# Side-chain changes at a nanobody interface with a protein-tyrosine-phosphatase

The starting design was a 118-residue nanobody (VHH), placed against the C-terminal region and neighbouring surface of a protein-tyrosine-phosphatase from Betaproteobacteria. All structures and outcomes were computed predictions rather than measurements.

Target sequence: MEKGKELKVCVVCTGNICRSPTGEAVLNKKAKQRGLQTLFSSSSAGTHAYHVGEMADTRSISAAENRGYDMTSIRAQKISETDFENFDIFLAMDFEHLKTLNKIKPASSSAEVLLFLEFSQKFSRQGVPDPYYGATDGFTTVLDMIEEGADTFLDQMYPARASM

Starting nanobody: QVQLVESGGGLVQAGGSLRLSCAASGSISSIFLTGWYRQAPGKERELVAAINLIISRTYYADSVKGRFTISRDNAKNTVYLQMNSLKPEDTAVYYCAAKVRYNLDTYWGQGTQVTVSS

A model of the two together, with the target as the first chain:
């Protein structure tokens, strides 16, 4: 077992009701499946306060439940400056979130800011699209991308624990 | 685009120590994972030790835990493998490797021979 403290990750999108709470739930479940529950945890937050205190979007909850992910206890919150002291890595769902996080990160913070899909070969150099206004079932597409991003992220952060 | 140069290999008696160095140059700002692999004759290349540069976390193969230590000098862009209590089964060519963030390309050094005599 590797030495080290728990890695704390914050997944970030705009409102913290669709993409980032899905990212939190998927990451935490996949980490648990890999035996990483004492070495890894994730939370999620939004760049804006539009939905603070609300549950995740019911369409996101339904898509996640169909694949065994529970998002029902997650409540929307807005990112704060103290989060840059408390988390080791921020995972931006798209390039606008990445830009915002880099702008607001204090110069004194050692936290890293990455795209959620940073290590994905399948979705190389892509953000996770916002499903909120989609005409098709974008929530399933988003979940596919989030599962890929979570697996590739955990593979690179825990190479001895990567699914072989 | 990334060059890795190993040094520090050689011949050593069992129980002895060696320190391997891997100096990185080129487009090094994107490197996030670096480490050491080894390949003995007739065997597949295996991971020995790695360090994740984003979170400063180290990983070791079970066969070397407690004997080998990986470390980094950020100012020199150099990664070290301190090898103590060496055994004949540690004999191999040791390769430095680095992964870069965006495309996950792996860059390899030329290898350095470590020979542990009984």
């Amino acid at each position: 077992m590797e030495k080290g403290k728990e890695l704390k990750v914050c997944v970030v999108c705009t409102g913290n009701i669709c993409r980032s709470p899905t990212g939190e739930a998927v990451l935490n479940k996949k980490a648990k499946q890999r035996g990483l529950q004492t070495l890894f945890s994730s939370s999620s937050a939004g760049t804006h306060a539009y939905h603070v205190g609300e549950m995740a979007d019911t369409r996101s909850i339904s898509a996640a439940e169909n694949r065994g992910y529970d998002m029902t206890s997650i409540r929307a919150q807005k990112i704060s400056e103290t989060d840059f002291e408390n988390f080791d890595i921020f995972l931006a769902m798209d390039f606008e979130h990445l830009k915002t996080l880099n702008k607001i990160k204090p110069a004194s913070s050692s936290a890293e800011v990455l795209l959620f899909l940073e290590f994905s070969q399948k979705f190389s150099r892509q953000g996770v699209p916002d499903p909120y206004y989609g005409a098709t079932d974008g929530f399933t597409t988003v979940l596919d991308m989030i599962e890929e991003g979570a697996d590739t992220f955990l593979d690179q952060m825990y190479p001895a624990r990567a699914s072989m | 685009q990334v060059q890795l140069v190993e040094s520090g290999g050689g011949l050593v008696q069992a129980g002895g120590s060696l320190r391997l160095s891997c100096a990185a140059s080129g487009s090094i700002s994107s490197i996030f994972l670096t480490g050491w692999y080894r390949q003995a004759p007739g065997k597949e290349r295996e991971l020995v030790a790695a360090i994740n540069l984003i979170i400063s976390r180290t990983y070791y193969a079970d066969s070397v835990k407690g004997r080998f230590t990986i470390s980094r000098d950020n100012a020199k862009n150099t990664v070290y493998l301190q090898m103590n209590s060496l055994k004949p089964e540690d004999t191999a060519v040791y390769y430095c490797a680095a992964k870069v963030r965006y495309n996950l390309d792996t860059y390899w050094g030329q290898g350095t021979q470590v020979t542990v005599s009984s």

Numbering is sequential along each chain, and residues belong to the binder unless assigned to the target. In CDR1, F32 lay against target F119 and Q156. CDR2 contributed I54 and I55, which rested on the target's strands, and hydrogen bonds from N52, R57 and Y59. In CDR3, R101 formed a salt bridge with target E118, while L104 covered target F119 and Q121.

Each candidate was made from and compared with the parent, the best design at that point. Mutations were carried forward only where stated.

## The CDR2 and CDR3 contacts

With N52M installed, the nanobody was predicted to be a far inferior binder. N52 had hydrogen-bonded to the backbone of target Q156, and the mutant could not be placed reliably. Methionine cannot donate such a bond, which may explain the loss.

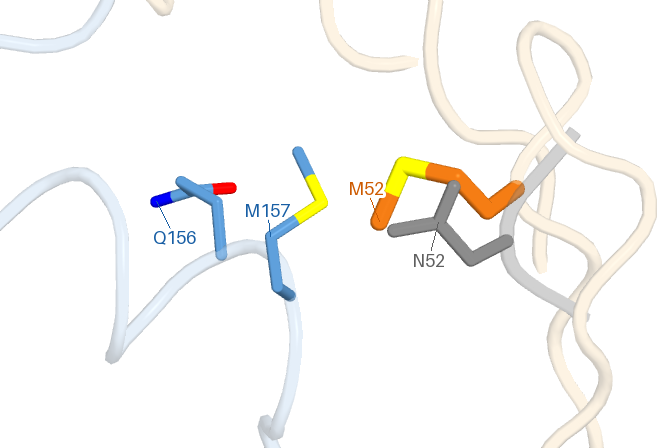
N52M beside target Q156 and M157, with the old side chain gray, the new one orange and target residues blue. These views use one predicted model apiece and draw its polar contacts as dashes; a bond that most other predictions lack is treated as absent in the text.

The prediction for Y102E was essentially unchanged binding. Y102 had leaned on target E118, whereas glutamate found no steady partner, and N52 gained contact with target M157. The aromatic ring therefore seemed dispensable.

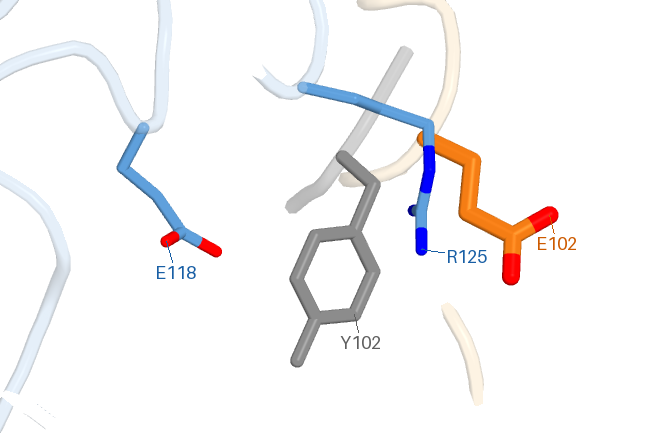
Y102E with target E118 and R125.

L104Q amounted to a loss for predicted binding. Leucine had lain against target F119 and Q121, and no dependable arrangement emerged with glutamine. A polar amide probably suited the phenyl ring less well than a hydrocarbon side chain did.

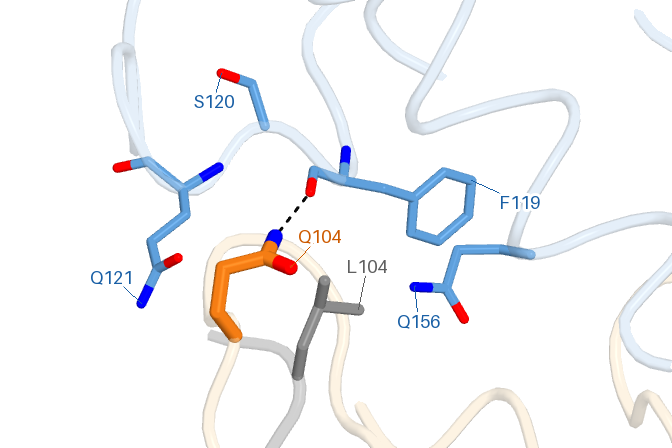
L104Q with target F119, Q121 and Q156.

The modelled interface of Y59K was better than the parent's, and this candidate became the parent. Tyrosine had touched target E2, Y158 and P159 and bonded to the backbone of target M157. Lysine instead lay along target R161 and hydrogen-bonded to the backbone of target A160, R161 and S163, its flexible amine plausibly suiting the carbonyls of this tail. L47 and A50 also gained tail contacts, although N52 and R57 lost their bonds to the backbone of target Q156 and K5, respectively.

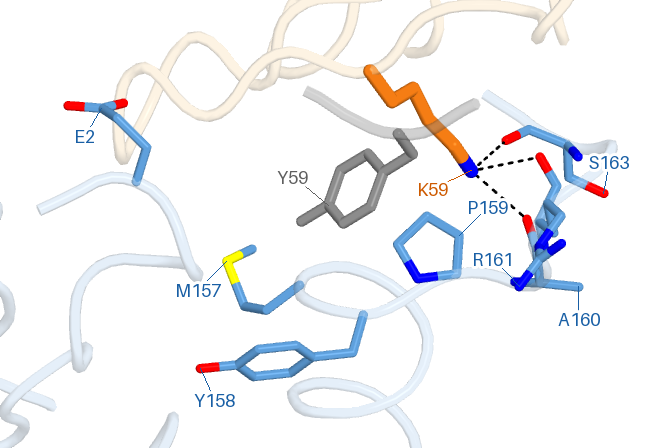
Y59K with target E2, M157 to R161, and S163.

Against this target, the K99Y variant was a far worse predicted binder than the parent. K99 had only grazed target Q156 and M164, yet the mutant had no reliable placement. Those light contacts did not explain so large an effect.

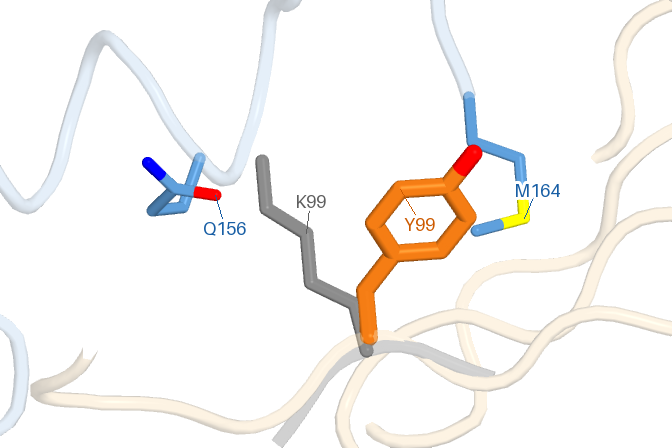
K99Y overlaid on the parent's pose, with target Q156 and M164.

Predicted binding, given R101N, dropped sharply. Arginine had rested against target E118 and formed a salt bridge with it. The mutant yielded no credible complex, presumably because asparagine lacked both the reach and the charge for that pairing.

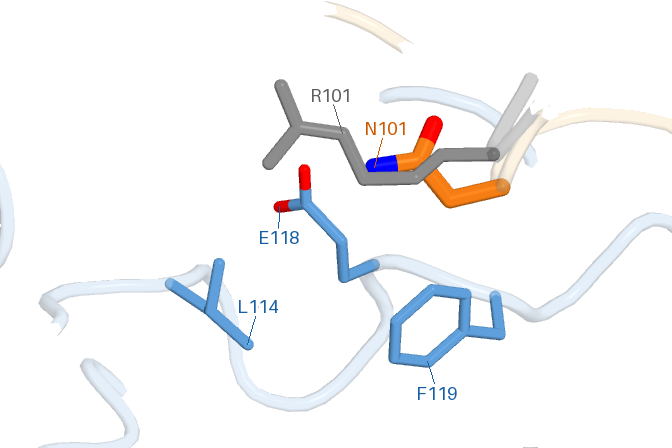
R101N overlaid on the parent's pose, with target L114, E118 and F119.

With K59Y and R101W installed together, the candidate was expected to be a much poorer binder. It gave up both the lysine bonded to the target's tail and the arginine paired with target E118, and its position was uncertain. Either loss could have contributed.

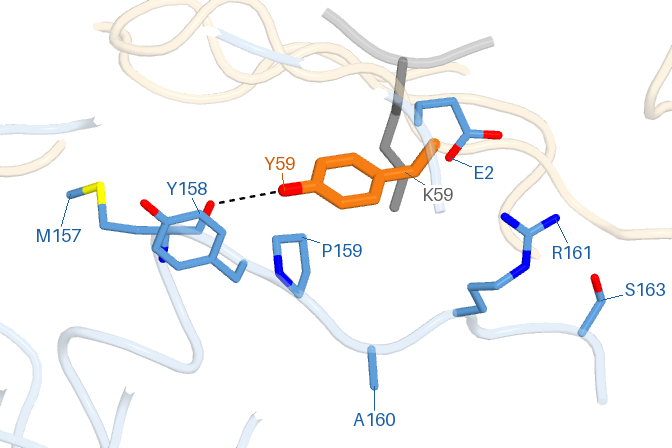
K59Y with target E2, M157 to R161, and S163.

For I54L with Y102V, predicted binding was up, and both mutations were carried forward. Residue 54 kept target E112 as a neighbour while exchanging target I89 for L114. Y102 had rested on target R125 in this parent, whereas valine only brushed that loop. Y37 gained a bond to the backbone of target M164 and R101 reached target L114, while N103 lost its backbone bond to target Q121. Neither mutation could be credited alone.

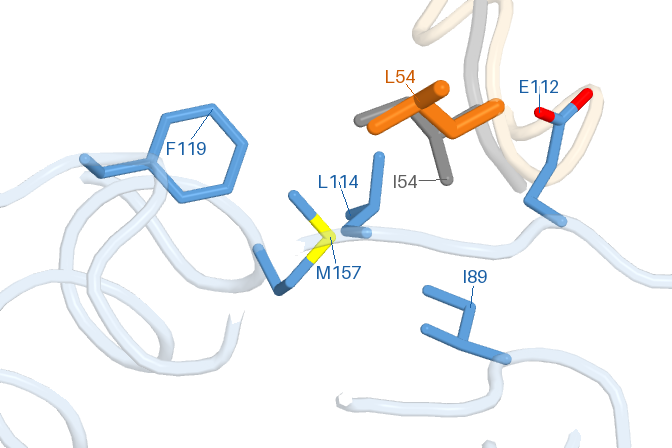
I54L with target I89, E112 and L114.

## Around target Q156 and M157

K99H represented a large loss for computed binding. K99 by now hydrogen-bonded to target Q156, and the histidine variant could not be positioned with confidence. A shorter, mostly neutral ring probably could not stand in for the long, charged lysine.

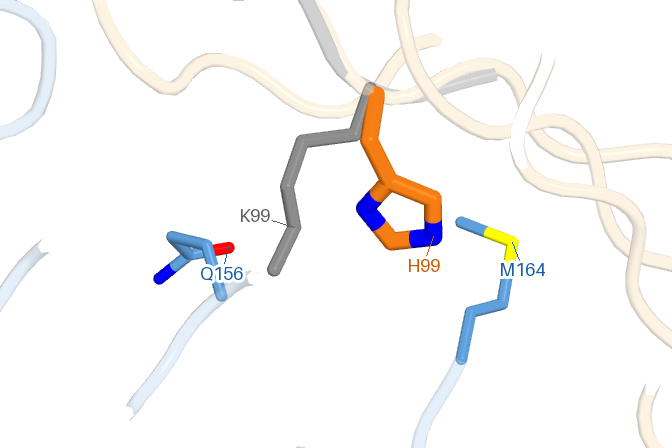
K99H overlaid on the parent's pose, with target Q156 and M164.

The modelled interface for R57G with A98Q was far worse than the parent's. R57 had bonded to the backbone of target M157 and lain against target Y158, while A98 had scarcely reached target M164. No trustworthy complex emerged, and removal of the arginine could not be separated from possible crowding by glutamine.

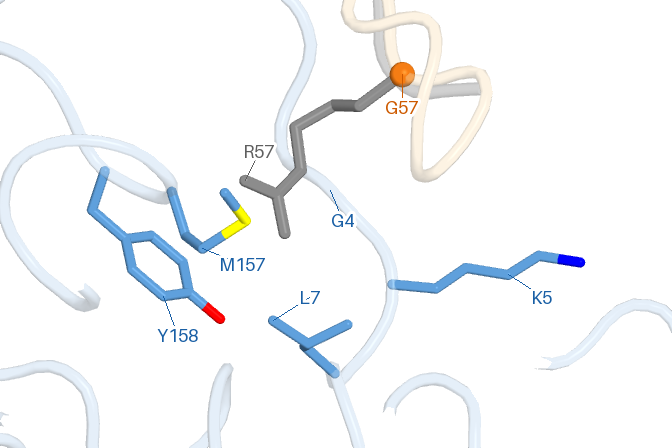
R57G overlaid on the parent's pose, with target K5, M157 and Y158.

The variant combining F32S and L104I was predicted to bind the target far less well than the parent. Both original residues had contacted target F119 and Q156, with F32 also reaching target M157 and L104 target Q121. The candidate's placement was unresolved. Losing a ring and moving a branch point may have disrupted this shared patch, though neither change was tested alone.

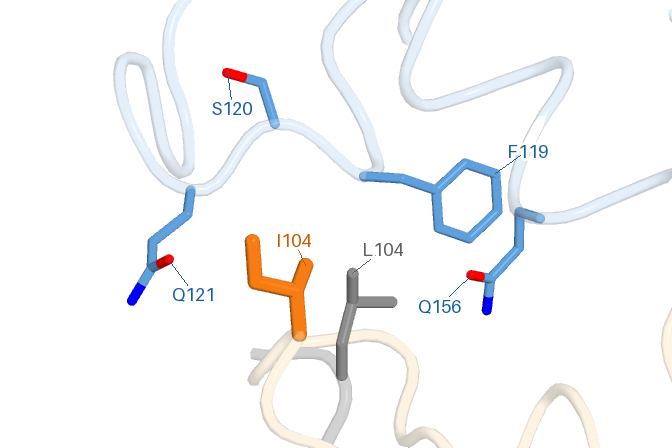
L104I with target F119, Q121 and Q156.

## The target's terminal methionine and F119 patch

Given L33F, computed binding fell steeply. Leucine had nestled against target M164, whereas phenylalanine merely skimmed target P159. L47 and A50 lost their tail contacts, although R57 regained its bond to the backbone of target K5. The larger ring may have displaced the terminal methionine.

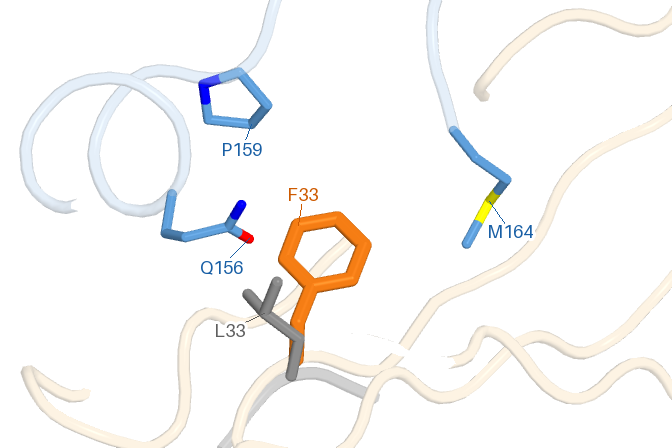
L33F with target Q156, P159 and M164.

With K99E and N103G in place, the nanobody was a far inferior binder in the prediction. K99 had bonded to target Q156, N103 had hardly touched target Q121, and the mutant had no well-defined position. Harm from the charge reversal would fit the other replacements of K99, but glycine might also have loosened the loop.

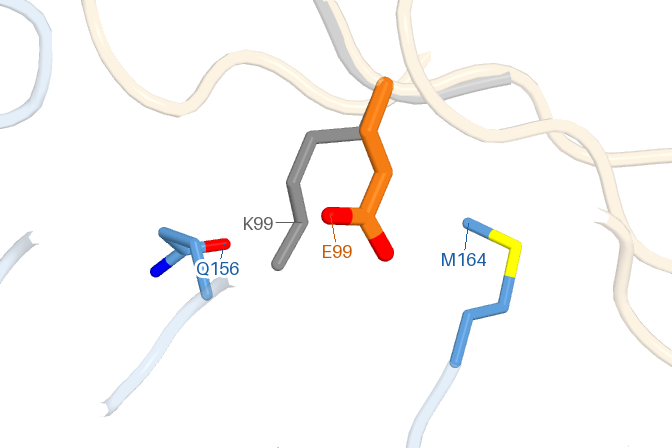
K99E overlaid on the parent's pose, with target Q156 and M164.

The prediction for L104Y was that binding went down sharply. Leucine had fitted against target F119, Q121 and Q156, while tyrosine gave no convincing complex. The site appeared to prefer leucine's size and shape to a larger ring with a polar tip.

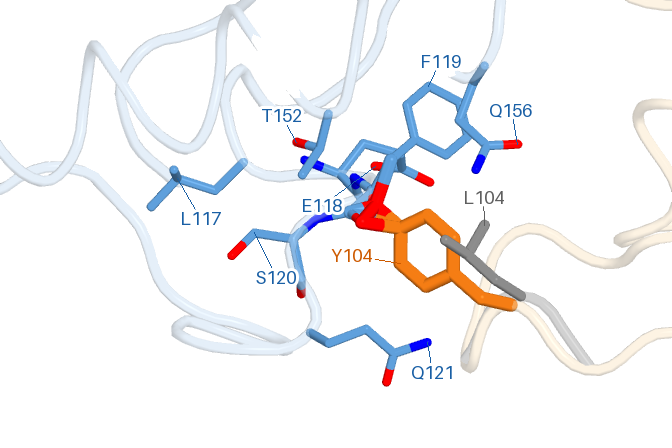
L104Y with target F119, Q121 and Q156.

L33R with K59Y came out as a large loss for modelled binding. Residue 33 traded contact with target M164 for hydrogen bonds to target Q156. Residue 59 gave up its bonds to target A160, R161 and S163, instead touching target P159 and bonding to the backbone of target M157. R57 and K99 also lost hydrogen bonds, and A97 parted from target M164. The new bonds apparently did not compensate for releasing the tail.

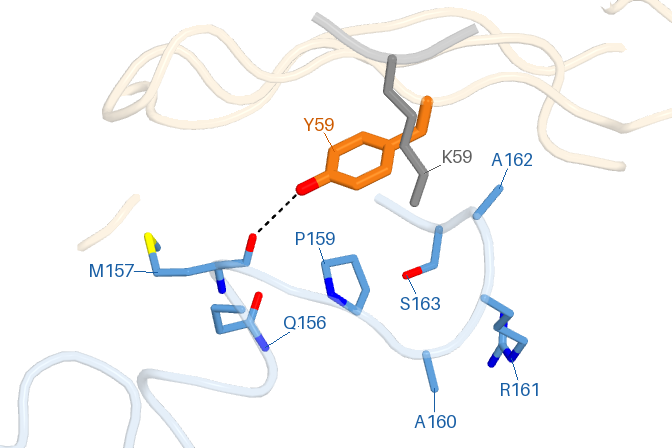
K59Y with target Q156, M157 and P159 to S163.

For G35A, the predicted interface was worse than the parent's. Alanine pressed against target M164, which glycine had only just reached, but Y37 lost its bond to that residue's backbone and A97 lost contact with it. Even one added methyl group may have nudged the methionine out of position.

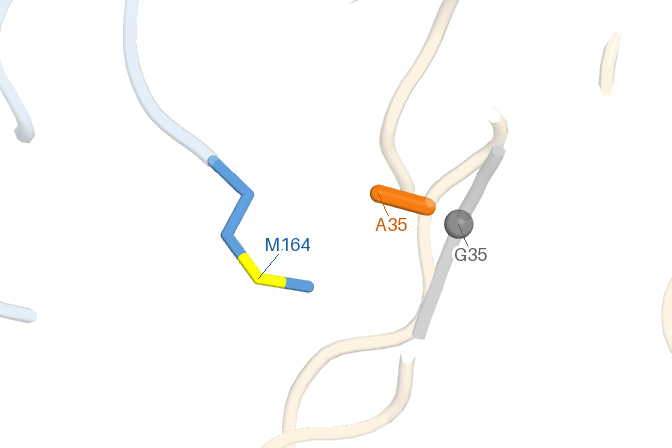
G35A with target M164.

The L33I variant was a better predicted binder of the target than the parent, and replaced it. Isoleucine preserved the contact with target M164, and K99 gained a hydrogen bond to that residue's backbone, while L54 lost contact with target L114. Branching closer to the main chain may have seated the terminus better without adding volume.

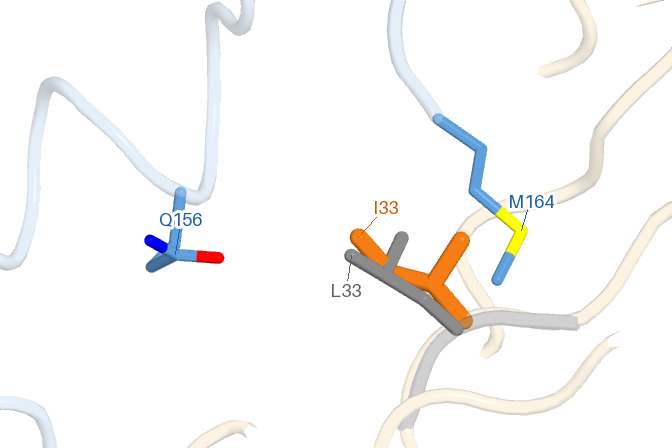
L33I with target Q156 and M164.

Given L104Q in this parent, expected binding dropped. Leucine had contacted target F119 and Q156, whereas glutamine retained only the former, although N103 recovered its backbone bond to target Q121. As in the starting design, a polar side chain seemed less suited to this patch.

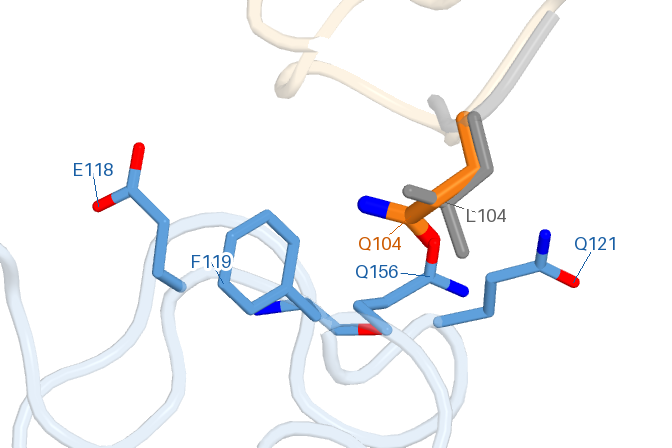
L104Q with target E118, F119, Q121 and Q156.

## The interface as a whole

The best design carried L33I, I54L, Y59K and Y102V. Its complex was modelled with confidence, and it was predicted to bind far better than the starting design.

Final nanobody: QVQLVESGGGLVQAGGSLRLSCAASGSISSIFITGWYRQAPGKERELVAAINLLISRTKYADSVKGRFTISRDNAKNTVYLQMNSLKPEDTAVYYCAAKVRVNLDTYWGQGTQVTVSS

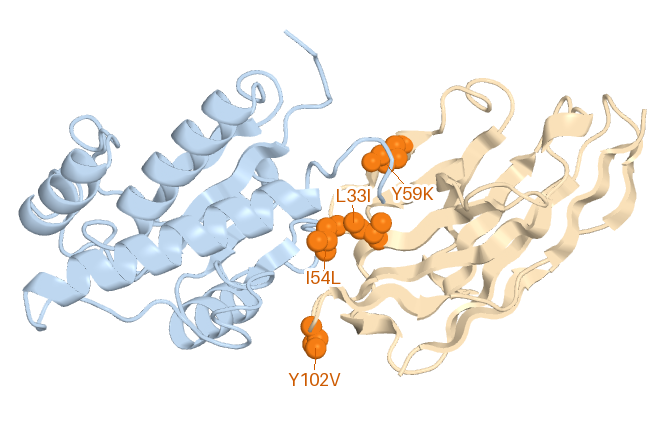
The final complex, with the target pale blue, the binder pale orange and side chains that differ from the start as orange spheres.

The predictions favored a binder that held the target's tail and the adjacent patch together. For the tail, this meant lysine at 59 to bond the backbone, lysine at 99 to bridge target Q156 and M164, and an aliphatic residue at 33, preferably isoleucine. I33 surrounded target M164 along with Y37, A50 and A97, with glycine at 35 apparently leaving room, while framework D62 paired with target R161. On the adjacent patch, they favored arginine at 101 opposite target E118 and leucine at 104 against target F119. Support for keeping F32 and R57 came only from their contacts and from paired mutations, and position 102 tolerated quite different side chains.

The predictions disfavored added bulk around target M164, polar or aromatic replacements at 104, methionine in place of N52, and loss of the long, positively charged side chains at 59, 99 and 101.